Q: The target is ureidoglycolate hydrolase from Bacillota: MEPTALKKRIIQNINSDNFGKYGTVIEFTPGYREDFEIRVRQNDGGWRLAVFRVPNRTAQLMENHPNTKESFEPLQGTVLLIVAENSYPGQFEAFLLDKPVCLHEGVWHQVLALSVEAQVKIVENLEVRTEFHYFERDIEPIII

The starting nanobody, numbered sequentially along its chain, is: EVQLVESGGGLVQAGGSLRLSCVASGITSISYLMAWYRQPPGNERDWVATIYPHRKGYADSVKGRFTVSRDNAKNTLYLQMNSLEPEDTATYYCWDNIRKIWGQGTLVTVSS

Backbone model:
Amino acid sequence: MEPTALKKRIIQNINSDNFGKYGTVIEFTPGYREDFEIRVRQNDGGWRLAVFRVPNRTAQLMENHPNTKESFEPLQGTVLLIVAENSYPGQFEAFLLDKPVCLHEGVWHQVLALSVEAQVKIVENLEVRTEFHYFERDIEPIII
Amino acid sequence: EVQLVESGGGLVQAGGSLRLSCVASGITSISYLMAWYRQPPGNERDWVATIYPHRKGYADSVKGRFTVSRDNAKNTLYLQMNSLEPEDTATYYCWDNIRKIWGQGTLVTVSS
């Protein structure tokens, strides 16, 4: 039968309409009138705040954390975020990480550096479970 | 030329422990994405564990018994295997997922 063909993905900018199934965009809800809005919370447990120097230029795998809401904030350079719903790891979408986001628990994800130097800030709980989904072929960004 | 050489395999009784090493040569540092695989006699190569920047993942069959680790100063990947079972008998391979190279393998035999 016909082999599974690699599908190209268009790199999108993050907004509430296209990102909501993957996570919370850390910006004010439209029409919110106060100066302080809690967008994500964790009721118990510890947390950690880290910087990550993104080494990946291609994606060999995605990871998910069944018990963790993991935030990504762009700090330096240009970062590509790949995400997929837990049940459909092969149906991933690609976003330019141009806004801070907090992923829902269990969302498949990977970050790639599109610039020479790329750094993100990460906030997550202290104990993180990790599952891996390996791509049959590495995913790479291209310029046509 | 980059080469991966595994060591530490051998014969051990069930319930015992072994530590495997995978030493890389021909490079200044091992890749940030490394893994262990194993091939039981007469079977295909199965994933065992992956180590990624401060993330580790394990096959269900080895969770809680095996620990992957690395020492970047020594260009060495480790697999600590505890509470070994006869079903763990296999040739164990080191995998560099960035460079796409395999090691030569080291045989682990777990007797009843």

A: All structures and binding effects here are model predictions, not experimental findings.

Q: The first round is Tyr52Glu. This CDR2 tyrosine hydrogen-bonds to the target's Asn56 and Gln110 and rests against Asn56. What would you anticipate?

A: A large predicted decline from the starting design, with no reliable pose. Glutamate probably cannot replace the ring's packing, and it brings negative charge near the target's Glu63.

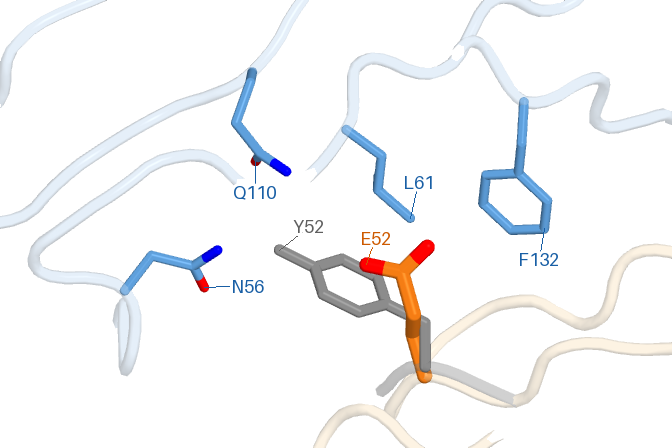
Tyr52Glu overlaid on the earlier pose near target Asn56 and Gln110, with the old side chain gray, the new one orange and target residues blue. The close-ups each come from a single predicted structure, whose polar contacts are dashed; the text follows the consensus of the predictions, so the two can differ.

Q: Arg55 in CDR2 forms salt bridges with target Glu63, Glu70 and Glu124, hydrogen-bonds to His65 and lies near the like-charged Arg48. How would you characterise Arg55Phe?

A: Very unfavourable in the prediction, leaving the placement uncertain. A bulky, nonpolar ring likely suits this charged patch poorly.

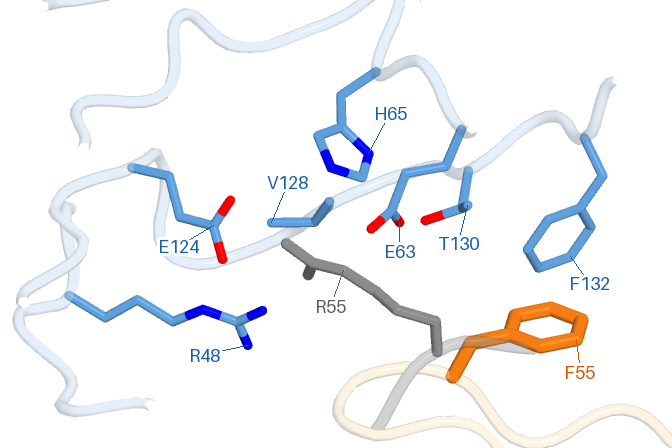
Arg55Phe near target Glu63, His65 and Glu124.

Q: Should Tyr52Asp, replacing the partner of target Asn56 and Gln110, bind worse than the incumbent?

A: Yes, far worse by prediction, and no convincing complex emerges. Aspartate shares glutamate's charge and presumably fills even less of the ring's space.

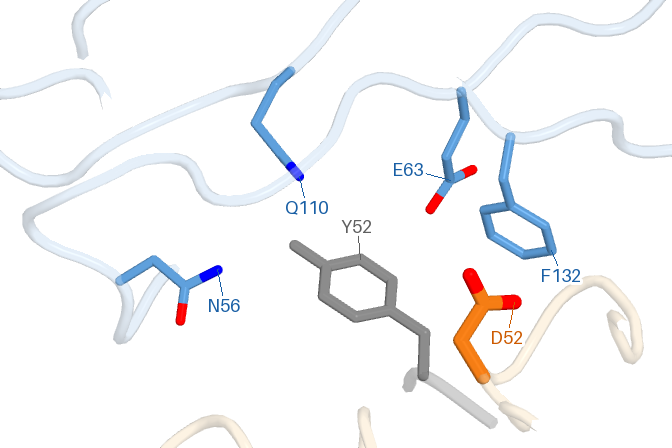
Tyr52Asp near target Asn56, Glu63 and Gln110.

Q: Leu33 in CDR1 lies against target Gln60 and Leu61. Does Leu33Gln improve binding?

A: No, predicted binding is much worse, without a settled pose. Glutamine's longer side chain may fit this spot badly.

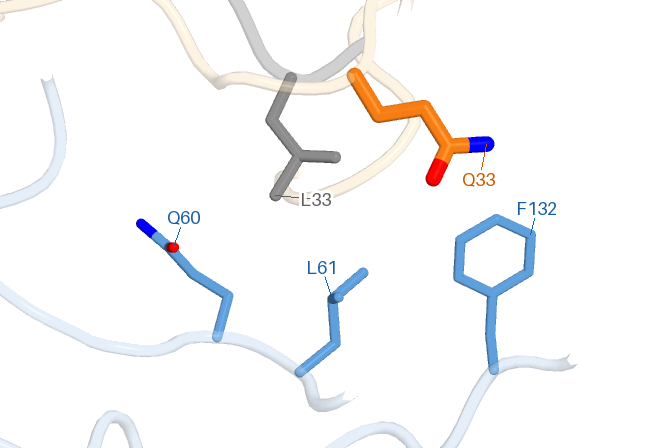
Leu33Gln near target Gln60 and Leu61.

Q: Would Arg55Ser, removing the arginine that pairs with the target's glutamates, change binding?

A: Essentially no, according to the model, and the incumbent stays. Serine hydrogen-bonds to target Glu63 and touches Thr130. Losing the salt bridges may be offset by that bond and by relief from Arg48's repulsion.

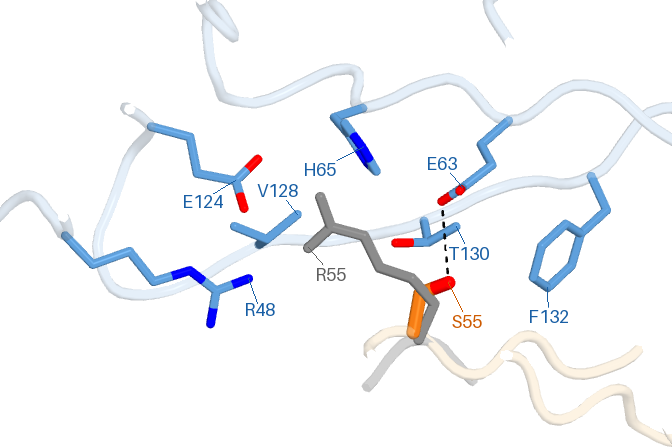
Arg55Ser near target Arg48, Glu63 and Thr130.

Q: Thr50 in CDR2 contacts target Phe132 and hydrogen-bonds to Tyr134, while Arg55 meets the glutamates. What do you expect from Thr50Asp/Arg55Pro?

A: A steep predicted decline, with no dependable pose. Aspartate puts charge beside aromatic rings and proline constrains the backbone, so either could be responsible.

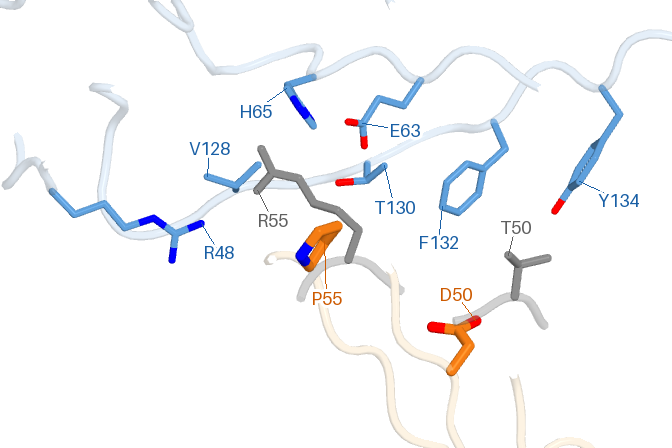
Thr50Asp/Arg55Pro near target Glu63, Phe132 and Tyr134.

Q: How does Leu33Ile affect binding, at the contact with target Gln60 and Leu61?

A: Very unfavourably, the model suggests, and it cannot place the binder confidently. Isoleucine is just as hydrophobic but branches nearer the backbone, so shape probably matters here.

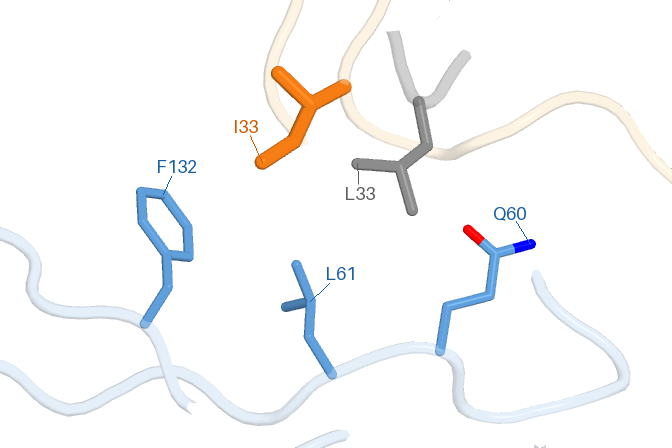
Leu33Ile near target Gln60 and Leu61.

Q: Lys56 in CDR2 only grazes target Thr130 and Phe132. Should Lys56Thr bind worse than the incumbent?

A: No, it is predicted to bind better and becomes the incumbent. Threonine is just as marginal to those residues, so the contacts do not explain the gain.

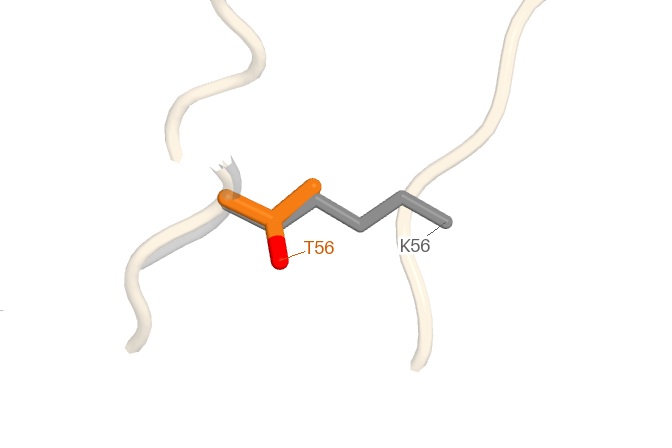
Lys56Thr, with no target residue close enough to be drawn.

Q: Arg55 keeps its salt bridges and now also touches target Thr130. Does Arg55Thr help?

A: No, computed binding falls sharply and the pose is unresolved. Threonine's extra methyl may strain the loop where serine did not, although serine was tried before Lys56Thr.

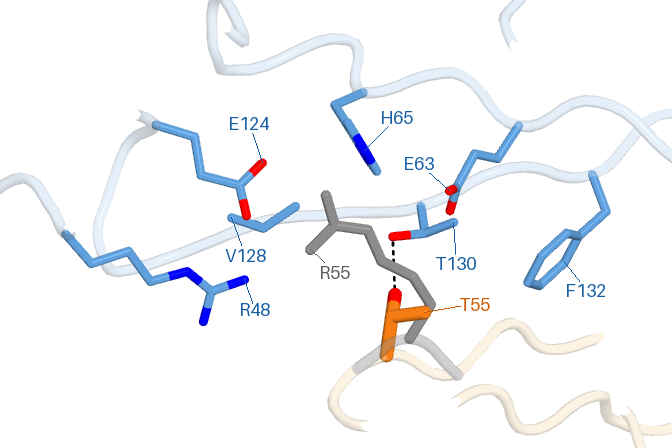
Arg55Thr near target Glu63, His65 and Thr130.

Q: Tyr32 in CDR1 sits against target Pro55 and Asn56. Would Tyr32Leu bind any differently?

A: Yes, much more weakly in the model, with no trustworthy placement. Leucine likely lacks the flat face that tyrosine offers this target loop.

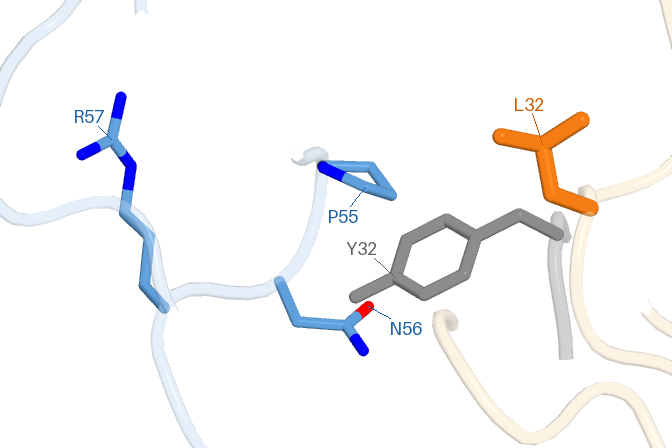
Tyr32Leu near target Pro55, Asn56 and Arg57.

Q: What would you anticipate from Arg55Ser/Gly57Ala? Arg55 holds the salt bridges, and Gly57 in CDR2 just brushes target Thr130 and Phe132.

A: A large predicted decline, with no clear pose. Serine's earlier tolerance casts suspicion on alanine, but Thr56 is also new since then, so the cause is not isolated.

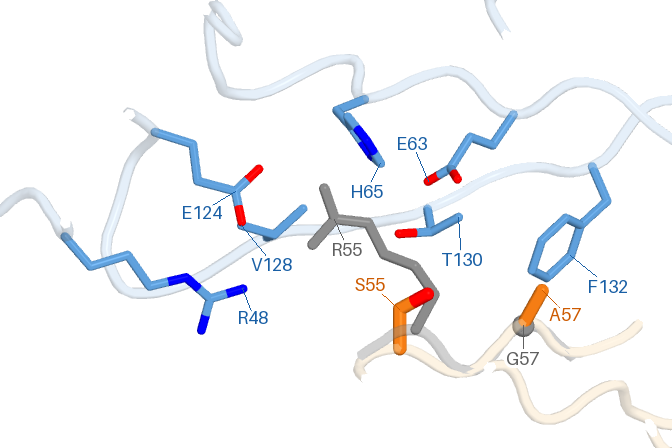
Arg55Ser/Gly57Ala overlaid on the earlier pose near target Glu63, Thr130 and Phe132.

Q: How would you characterise Tyr32Arg/Tyr52Phe? Tyr32 contacts target Pro55 and Asn56, and Tyr52 bonds to Asn56 and Gln110.

A: Strongly unfavourable, as modelled. Arg32 keeps only the Pro55 contact, while Phe52, lacking the hydroxyl, loses the hydrogen bonds and hardly reaches target Glu63 and Gln110. Either loss could account for it.

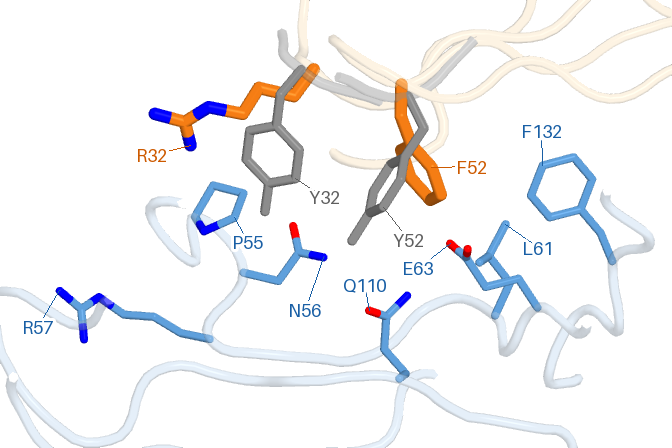
Tyr32Arg/Tyr52Phe near target Pro55, Asn56 and Gln110.

Q: Should Gly57Pro, at the glycine skimming target Thr130 and Phe132, bind worse than the incumbent?

A: Yes, it is expected to bind far worse, even though proline gains contact with Phe132. The backbone may need glycine's flexibility or small size.

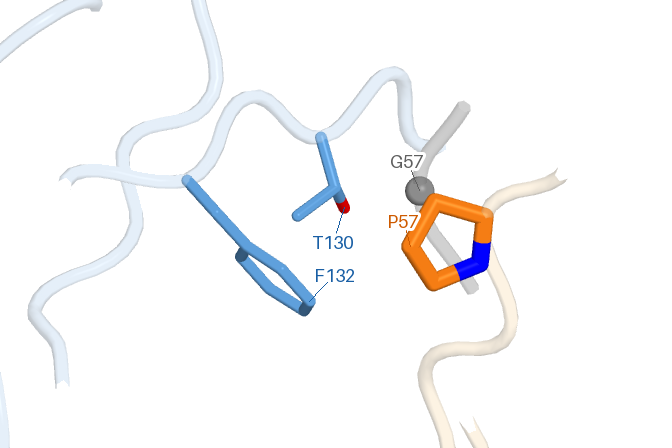
Gly57Pro near target Thr130 and Phe132.

Q: Does Leu33Ile/Tyr52Asp improve binding? Leu33 meets target Gln60 and Leu61, and Tyr52 meets Asn56 and Gln110.

A: No, predicted binding drops steeply, with no credible pose. Each mutation fared badly alone, and neither appears to compensate for the other.

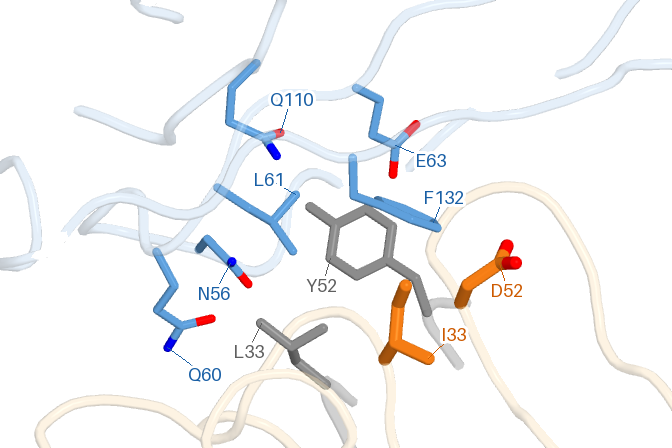
Leu33Ile/Tyr52Asp near target Asn56, Gln60, Leu61 and Gln110.

Q: Asn97 in CDR3 leans on target Gln60. Would Asn97Lys make a difference?

A: Yes, predicted binding is weaker. Lysine still touches Gln60 but gains no salt bridge, so its charge may be a cost with no return.

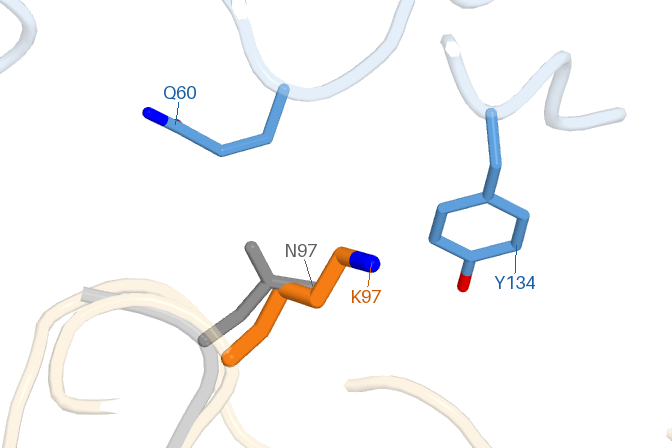
Asn97Lys near target Gln60 and Tyr134.

Q: Pro53 in CDR2 rests on the target's Phe52. What do you expect from Pro53Phe?

A: A predicted improvement, making this the incumbent. The new ring contacts both target Phe52 and Pro55, probably covering that nonpolar surface more fully. The binder's His54 loses touch with Phe52, but its Tyr52 now packs against target Leu61 and Glu63, and its Thr50 against Tyr134.

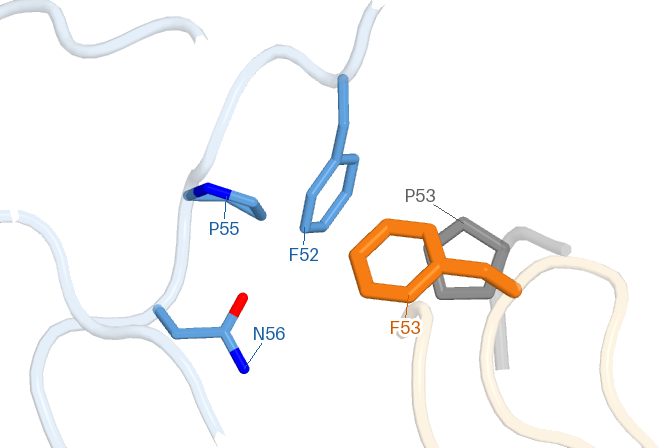
Pro53Phe near target Phe52, Pro55 and Asn56.

Q: Leu33 contacts target Gln60 and Leu61, and Asn97 contacts Gln60. What is the effect of Leu33Asn/Asn97His?

A: Favourable in the prediction, and both mutations join the incumbent. Asn33 hydrogen-bonds to target Gln60 and Tyr134, while His97 both bonds to Tyr134 and lies against it.

Elsewhere, the binder's Tyr32 gains a hydrogen bond to Gln60, Ile98 contacts Gln60, and Tyr52 packs against Gln110. Both tyrosines give up contacts with target Asn56, and Thr50 stops packing against Tyr134. The new polar network plausibly outweighs those losses, though neither mutation can be credited alone.

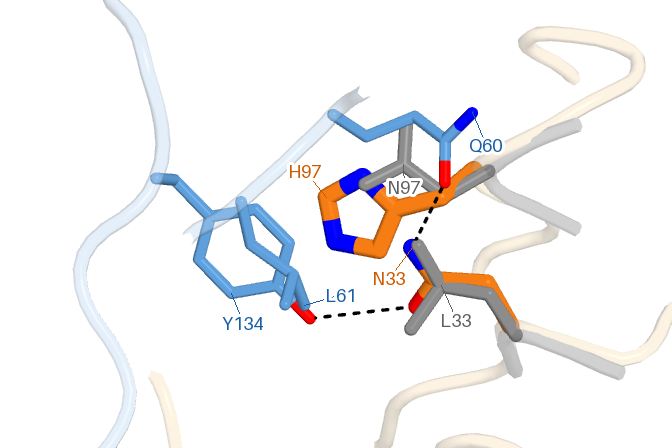
Leu33Asn/Asn97His near target Gln60, Leu61 and Tyr134.

Q: Should Gly57Asp/His97Met bind worse than the incumbent? Gly57 lightly touches target Thr130 and Phe132, and His97 engages Tyr134.

A: Yes, far worse by prediction, with no firm pose. Methionine cannot reproduce histidine's hydrogen bond, and aspartate adds bulk and charge where glycine had neither. Either may be the cause.

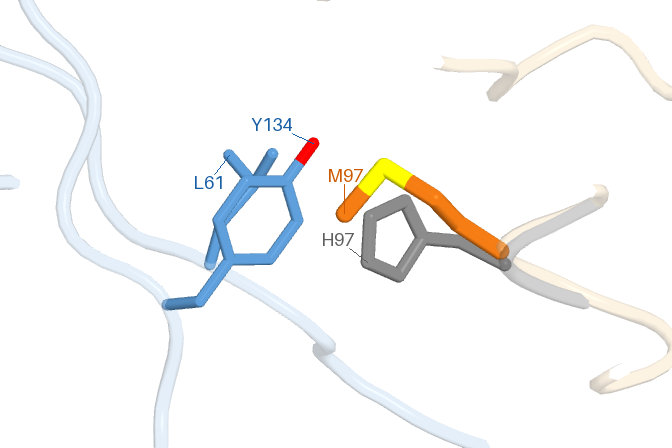
Gly57Asp/His97Met overlaid on the earlier pose near target Leu61 and Tyr134.

Q: Which design is best overall?

A: The one carrying Leu33Asn/Pro53Phe/Lys56Thr/Asn97His, which has a confidently modelled interface and is predicted to bind far better than the start: EVQLVESGGGLVQAGGSLRLSCVASGITSISYNMAWYRQPPGNERDWVATIYFHRTGYADSVKGRFTVSRDNAKNTLYLQMNSLEPEDTATYYCWDHIRKIWGQGTLVTVSS

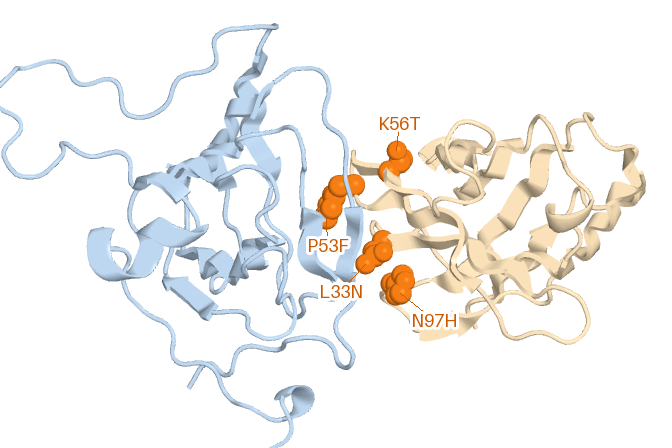
The whole final complex, with the target pale blue, the binder pale orange and side chains that differ from the start as orange spheres.

Q: What does this target want from a binder?

A: The predictions favour aromatic side chains at binder positions 32, 52 and 53. Tyr32 and Phe53 contact target Pro55, with Phe53 also covering target Phe52. The binder's Tyr52 lies against Leu61, Glu63 and Phe132 and hydrogen-bonds to Gln110.

They also favour hydrogen-bonding partners for target Gln60 and Tyr134, supplied by the Asn33 and His97 pair together with Tyr32 and Thr50. Arg55 suits the target's glutamate cluster, although serine matched it in the starting design, and threonine is preferred to lysine at binder position 56. Ile98 against target Gln60 and the Lys100 salt bridge to Asp138 complete the interface, but neither was varied.

The predictions argue against acidic residues at binder position 52, leucine at 32, glutamine or isoleucine at 33, phenylalanine or threonine at 55, and lysine at 97. They favour keeping Gly57, since every variant replacing it fared much worse, though only proline was tried alone.